Researcher: The target is the response regulator protein VraR from Virgibacillus: MINVMLVDDQQLFIDGVKALLNNEEDLQVVATATNGKNGILRFIEHLPDLVLVDIHMPHTDVIKLIVEIKENHPNTKIFVLTTFNR

The starting minibinder is: SLEARLAFIDAAKDSIREPARNPDISFAAKVSEPDEDGNYGVLVFLGDAKTEEDVESALDRAYAEAESQ

Predicted complex (target, then binder):
């Protein structure tokens, strides 16, 4: 079982992704956060195997969040989601 | 759009699970099809990146791959 944390400022996106990933036999969303402060707190509480984080969150330095996670648990798998707009 | 972002994650589920199963993967990027407005998503696995410079380099690499598509 791969334990996943989602970090994104849009709750509807979080809810949709939870439904998509939890439908898989080998994926389970165990924590969610809508900002970087709660992201690090819930990471420490749940110690997920994998973090999926949106790069474009207001008032959040996502790169510093990623570095802080890796400092505490360097083996955590981190995916960054971004969007190009033309 | 929210629907396009969710569709991208749904299509990327295998890309998400594979690095968790295979420790030899050190970087990956998946690029969505553009939507009606020309927007597309990029999903980047950071691998061993640990510093701000490492993370920025991985993102730059993924952006370059998305542009070359």

Modeller: Every structure and every effect on binding described here comes from computation rather than experiment.

Researcher: How does Arg5Tyr affect the binder's recognition of the target?

Modeller: Recognition is predicted to suffer. Arg5, in the binder's first helix, forms salt bridges with target Asp8 and Asp54 and a hydrogen bond to Gln10. Tyrosine hydrogen-bonds to Asp8, still rests against target Phe13 and reaches Val17 and Leu81, but it has no charge. The added hydrophobic contact apparently cannot replace the pairing with two acids, so Arg5 stays.

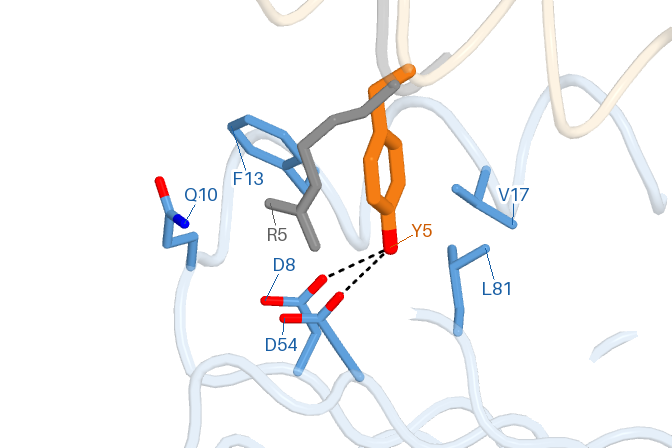
Arg5Tyr is shown with the old side chain gray, the new one orange, and target Asp8, Gln10, Phe13, Val17, Asp54 and Leu81 blue. Only one of the repeated predictions is pictured each time, with dashes for its possible hydrogen bonds; only those that persist from model to model count as bonds in the text.

Researcher: Does Ile16Asp gain or lose affinity relative to the starting design?

Modeller: It loses predicted affinity. Ile16, further along the same helix, lies against target Leu50. Aspartate meets target Ile2 instead, and the binder shifts: its Leu2 leaves target Leu12 and Phe13, and its Arg5 loses the salt bridge to Asp8. Some new contacts form, but a charged group probably fits poorly on this hydrophobic surface.

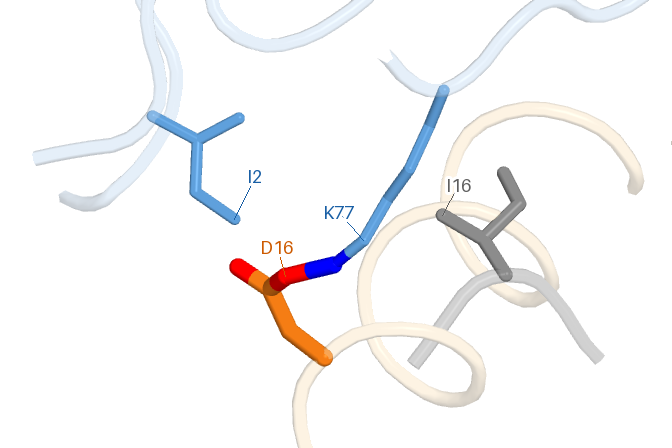
Ile16Asp is shown near target Ile2 and Lys77, with the old binder laid onto the new pose.

Researcher: Is Gly38Ala+Val42Thr worth making?

Modeller: Probably not; binding is predicted to fall. Binder position 38 is in a loop and only grazes the target either way. Val42, in the binder's second strand, pairs its backbone with target Thr82 and packs against Thr82 and Phe84. Threonine keeps the pairing but trades the packing for another hydrogen bond to Thr82. Binder Arg21 also loses its salt bridge to target Asp26. Since the substitutions come together, neither can take the blame alone.

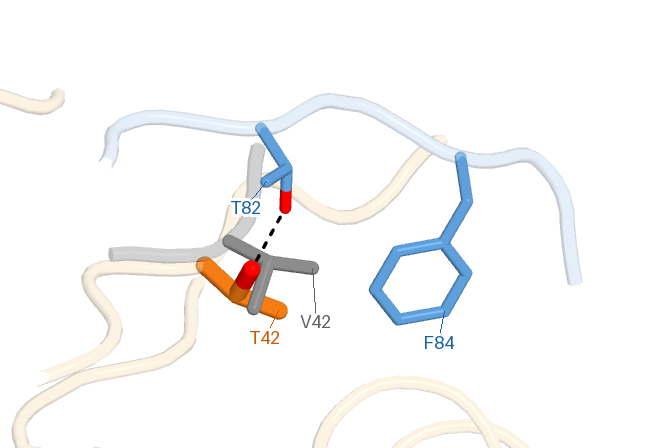
Val42Thr is shown beside target Thr82 and Phe84.

Researcher: Would you label Leu46Phe a gain, a loss or neutral for binding?

Modeller: A predicted loss. Leu46, in the loop after that strand, nestles against target Ile66, Ile78 and Val80. Phenylalanine retains the backbone hydrogen bond to Ile78 and touches Ile78 and Val80, but gives up Ile66. Despite new contacts elsewhere, a branched leucine seems to fit this patch better than a flat ring.

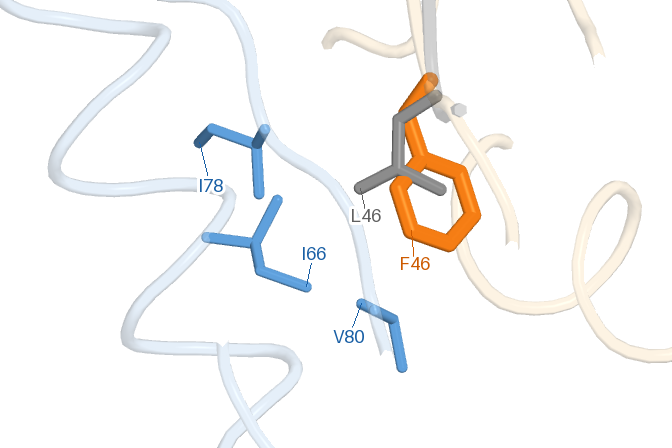
Leu46Phe is shown with target Ile66, Ile78 and Val80.

Researcher: What does Val44Met do to recognition?

Modeller: Modelled recognition worsens. Val44, in the binder's second strand, makes a backbone hydrogen bond with target Val80. Methionine keeps it and adds side-chain contact with Val80, while Leu59 of the binder's second helix loses its own contact there. The longer side chain may simply displace a useful neighbour. The starting design remains the current lead.

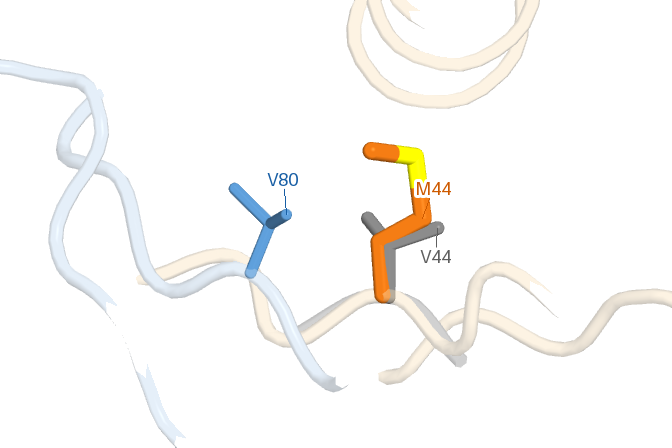
Val44Met is shown next to target Val80.

Researcher: Does affinity rise or fall with Ala29Val?

Modeller: It is predicted to rise, and this candidate becomes the current lead. Position 29 is in the binder's first strand, where neither residue makes lasting contact with the target. Elsewhere, binder Pro19 now meets target Lys77, and binder Lys50 meets target Lys70. Valine favors strands and might adjust the binder's own packing, so the benefit is presumably indirect.

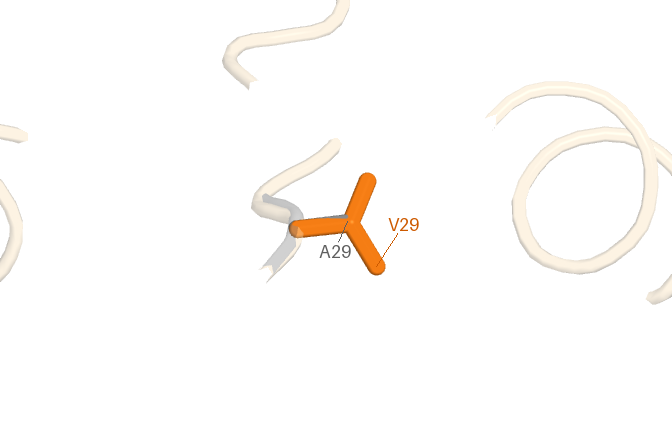
Ala29Val is shown with no target residue close enough to draw.

Researcher: What about Lys50Glu? Is it worthwhile?

Modeller: Not for binding; no real change is expected. This binder loop residue leans on target Lys70 whether it is lysine or glutamate. Reversing the charge might look attractive, but no salt bridge appears, which suggests charge matters little here. The current lead keeps Lys50.

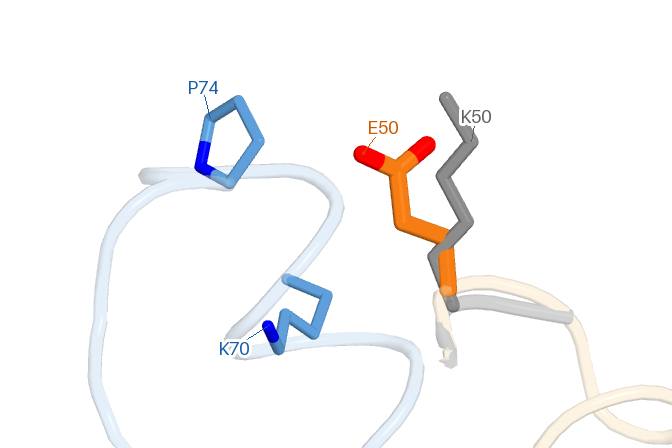
Lys50Glu is shown with target Lys70 and Pro74.

Researcher: Is Ser15Thr a gain, a loss or neutral?

Modeller: Neutral, by prediction. Ser15, in the binder's first helix, only brushes target Phe79, and threonine does the same. The extra methyl group seems to find nothing useful to cover, and the substitution is not kept.

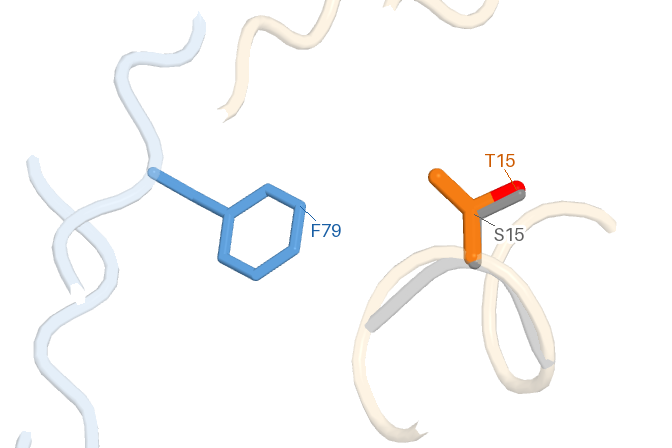
Ser15Thr is shown near target Phe79.

Researcher: How does recognition respond to Asp37Phe?

Modeller: Predicted recognition looks essentially the same. Asp37, in a binder loop, has a backbone hydrogen bond to target Asn85, whereas phenylalanine finds no stable partner. Binder Ile9 picks up contact with target Leu81. Either the lost bond contributes little or the changes offset each other. Asp37 stays.

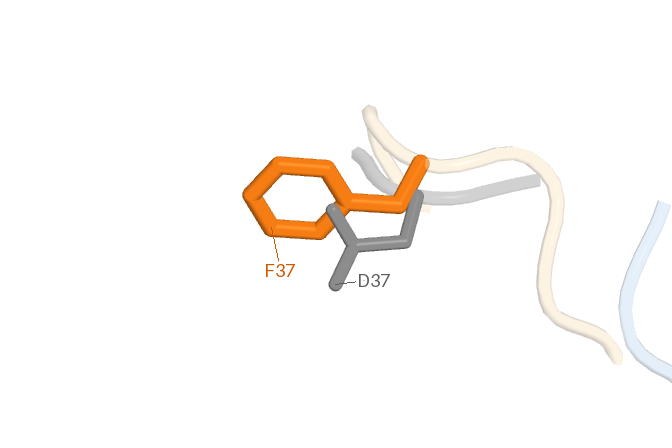
Asp37Phe is shown with no target residue near enough to include.

Researcher: Does Thr51Trp gain or lose affinity against the current lead?

Modeller: It loses a great deal of predicted affinity. Thr51, in the loop before the binder's second helix, skims target Val67, and tryptophan only skims Val67 and Glu71. Meanwhile, binder Pro19, Leu46 and Lys50 lose their packing against target Lys77, Ile78 and Lys70, respectively. The bulky ring may disturb the surrounding interface while adding little of its own.

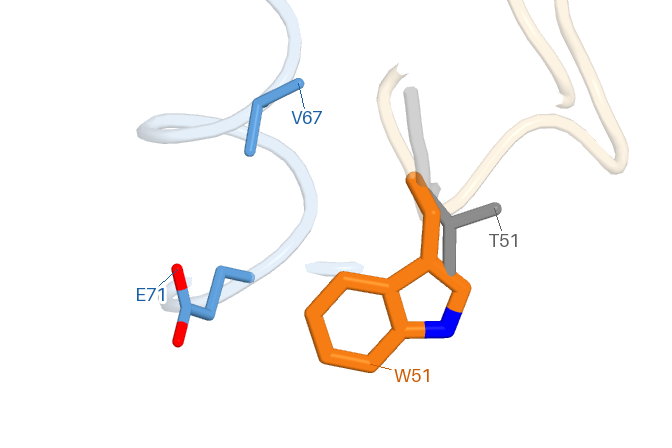
Thr51Trp is shown with target Val67 and Glu71.

Researcher: Is there a case for Asn39Ser?

Modeller: Not on binding, which is expected to stay about level. Asn39, in the binder's second strand, touches target Asn85 and hydrogen-bonds to it. The shorter serine stays in contact but drops the bond, which may be worth little because water can satisfy the same groups. The current lead is unchanged.

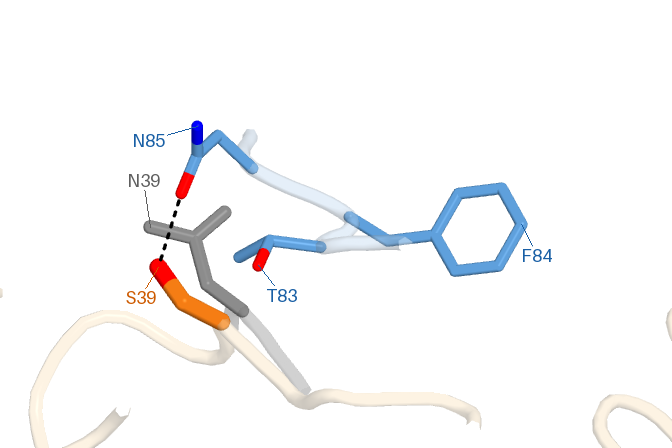
Asn39Ser is shown alongside target Thr83, Phe84 and Asn85.

Researcher: How would you classify Phe45His: gain, loss or neutral?

Modeller: A computed loss. Phe45, also in the second strand, lies against target Lys77 and Phe79. Histidine holds only Phe79, and a new hydrogen bond from binder Glu56 to target His59 does not rescue the candidate. The larger, less polar ring probably does a better job of covering the lysine's hydrocarbon stem and the nearby aromatic surface.

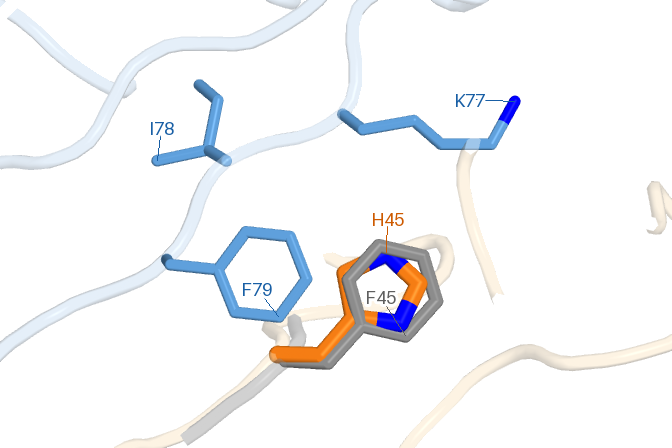
Phe45His is shown with target Lys77, Ile78 and Phe79.

Researcher: What is the effect of Val42Arg on recognition?

Modeller: Recognition is expected to weaken. Arginine preserves the strand's backbone bond and packing with target Thr82, but loses Phe84. Binder Tyr40 and Tyr63 also leave Phe84, while binder Arg5, Asp35 and Asn39 come into contact with it. That target ring thus exchanges largely hydrophobic neighbours for polar ones, a plausible reason for the decline.

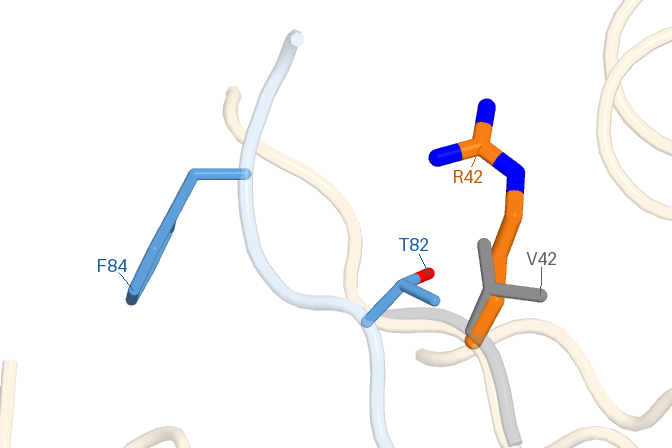
Val42Arg is shown beside target Thr82 and Phe84.

Researcher: Which way does affinity move with Glu33Pro?

Modeller: Predicted affinity goes up, so Glu33Pro joins Ala29Val in the current lead. Neither residue at this loop position holds a contact with the target. However, in the binder's second helix, Tyr63 gains a hydrogen bond to target Thr82, and Ala66 and Glu67 settle against target Phe84. A few contacts disappear, including that of binder Val42 with Phe84. Proline restricts the backbone and may shape the loop so that the helix can approach.

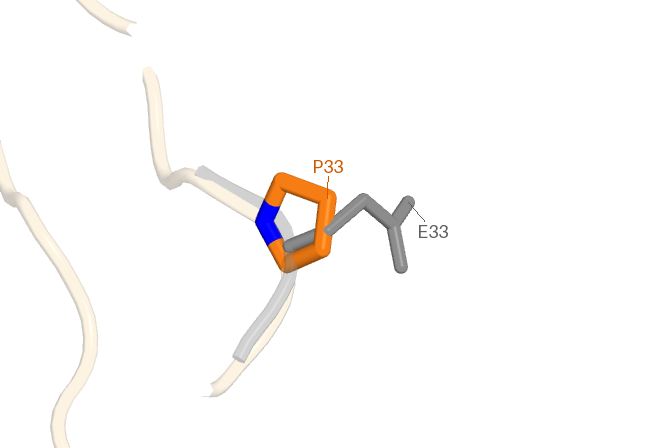
Glu33Pro is shown with no target residue within drawing range.

Researcher: Would Ala66Asp be worth adding?

Modeller: Probably not; binding is predicted to fall sharply. Ala66, in the binder's second helix, sits against target Phe84, while aspartate keeps no consistent contact. Binder Tyr63 loses its hydrogen bond and packing with target Thr82, and binder Glu67 leaves Phe84. A carboxylate is costly to bury against an aromatic ring, which could loosen this end of the helix from the target.

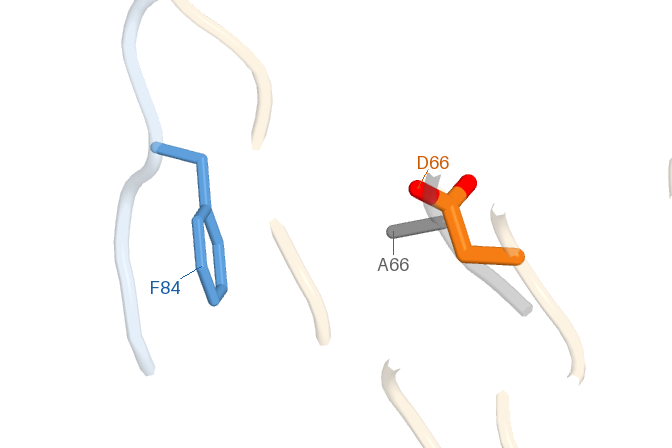
Ala66Asp is shown near target Phe84.

Researcher: Gain, loss or neutral for Ala20Glu+Asp37Glu?

Modeller: A large predicted loss. In the binder's first helix, Ala20 touches target Ile2, and glutamate gives that up. Binder Arg21 loses its salt bridge to target Asp26, and binder Asp14 ends up near the like-charged target Glu24. In the loop, Glu37 preserves the backbone bond to target Asn85. The contacts point toward position 20, though neither substitution is examined alone.

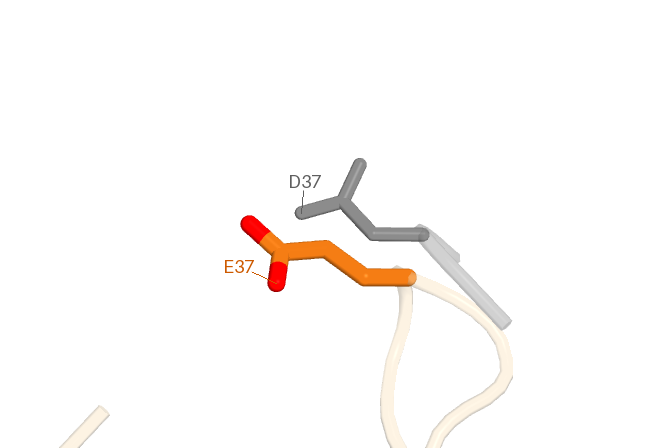
Asp37Glu is shown with no target residue close enough to appear.

Researcher: How does Asp37Trp change recognition?

Modeller: Recognition suffers in the prediction. Tryptophan loses the loop's backbone bond to target Asn85 and hardly reaches that residue. Phenylalanine loses the same bond at no apparent cost in an earlier lead, so that alone is a weak explanation. Here binder Tyr63 also loses its bond to target Thr82, and binder Glu67 lets go of target Phe84 and Arg86, which may matter more.

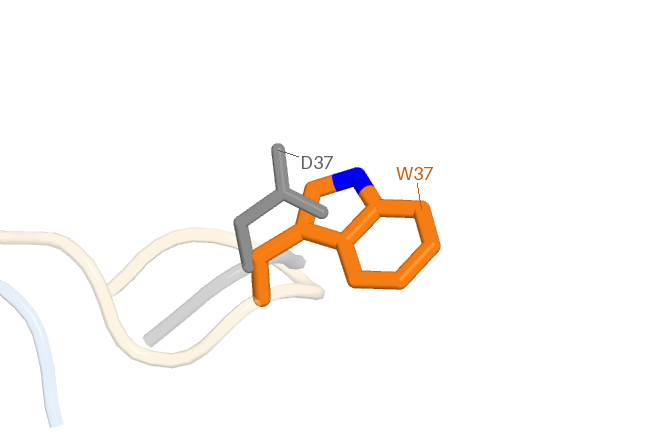
Asp37Trp is shown with no target residue near enough to draw.

Researcher: Does Tyr40Arg+Glu67Ala gain or lose affinity relative to the current lead?

Modeller: It gains predicted affinity, and both substitutions are kept. In the binder's second strand, Arg40 retains the backbone pairing with target Phe84 but lacks tyrosine's packing against it. In the second helix, Ala67 touches Phe84 and makes a backbone bond to target Arg86, just as glutamate does. These contacts do not explain the gain, and neither substitution can be credited separately.

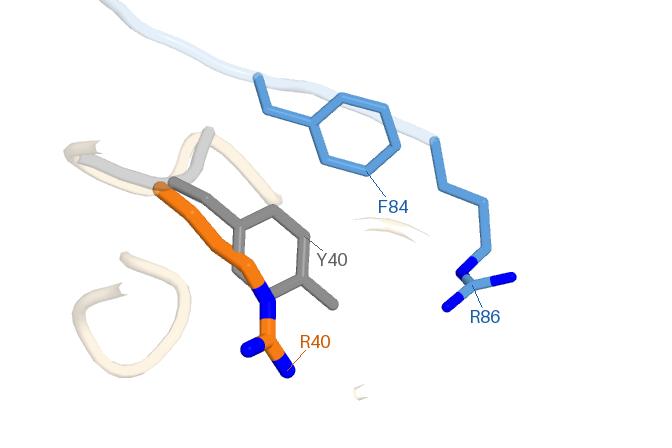
Tyr40Arg is shown with target Phe84 and Arg86.

Researcher: Which candidate is best overall?

Modeller: The one carrying Ala29Val+Glu33Pro+Tyr40Arg+Glu67Ala. It is predicted to bind far better than the starting design, and its interface is modelled with confidence. Its sequence is: SLEARLAFIDAAKDSIREPARNPDISFAVKVSPPDEDGNRGVLVFLGDAKTEEDVESALDRAYAEAASQ

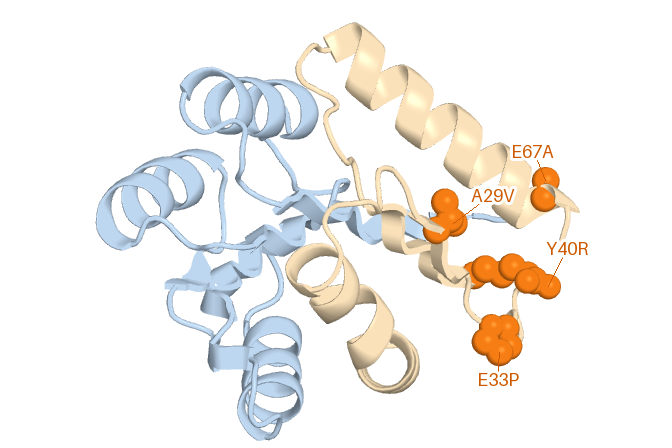
The whole final complex is shown with the target pale blue, the binder pale orange, and side chains that differ from the start as orange spheres.

Researcher: What does this target want from a binder?

Modeller: The predictions favor a first helix that combines hydrophobic packing with well-placed positive charge. Binder Leu2, Leu6 and Ile9 cover the surface around target Phe13, while binder Ile16 and Ala20 meet target Leu50 and Ile2. Binder Arg5 pairs with target Asp8 and Asp54, and binder Lys13, Arg17 and Arg21 engage target Glu24 and Asp26.

They also favor backbone pairing from binder positions 40, 42, 44 and 46 to target Phe84, Thr82, Val80 and Ile78. Among the side chains tried, valine fares best at 42 and 44, phenylalanine at 45 and leucine at 46. In the second helix, Tyr63 and a small, nonpolar Ala66 suit the surface around target Phe84. Binder Val29 and Pro33 appear to help indirectly, and Arg40 and Ala67 are supported as a pair.

The predictions argue against charged residues at binder positions 16, 42 and 66, and possibly 20, against removing the charge at 5, and against tryptophan at 37 or 51. The substitutions tried at 15, 39 and 50 leave computed binding about the same.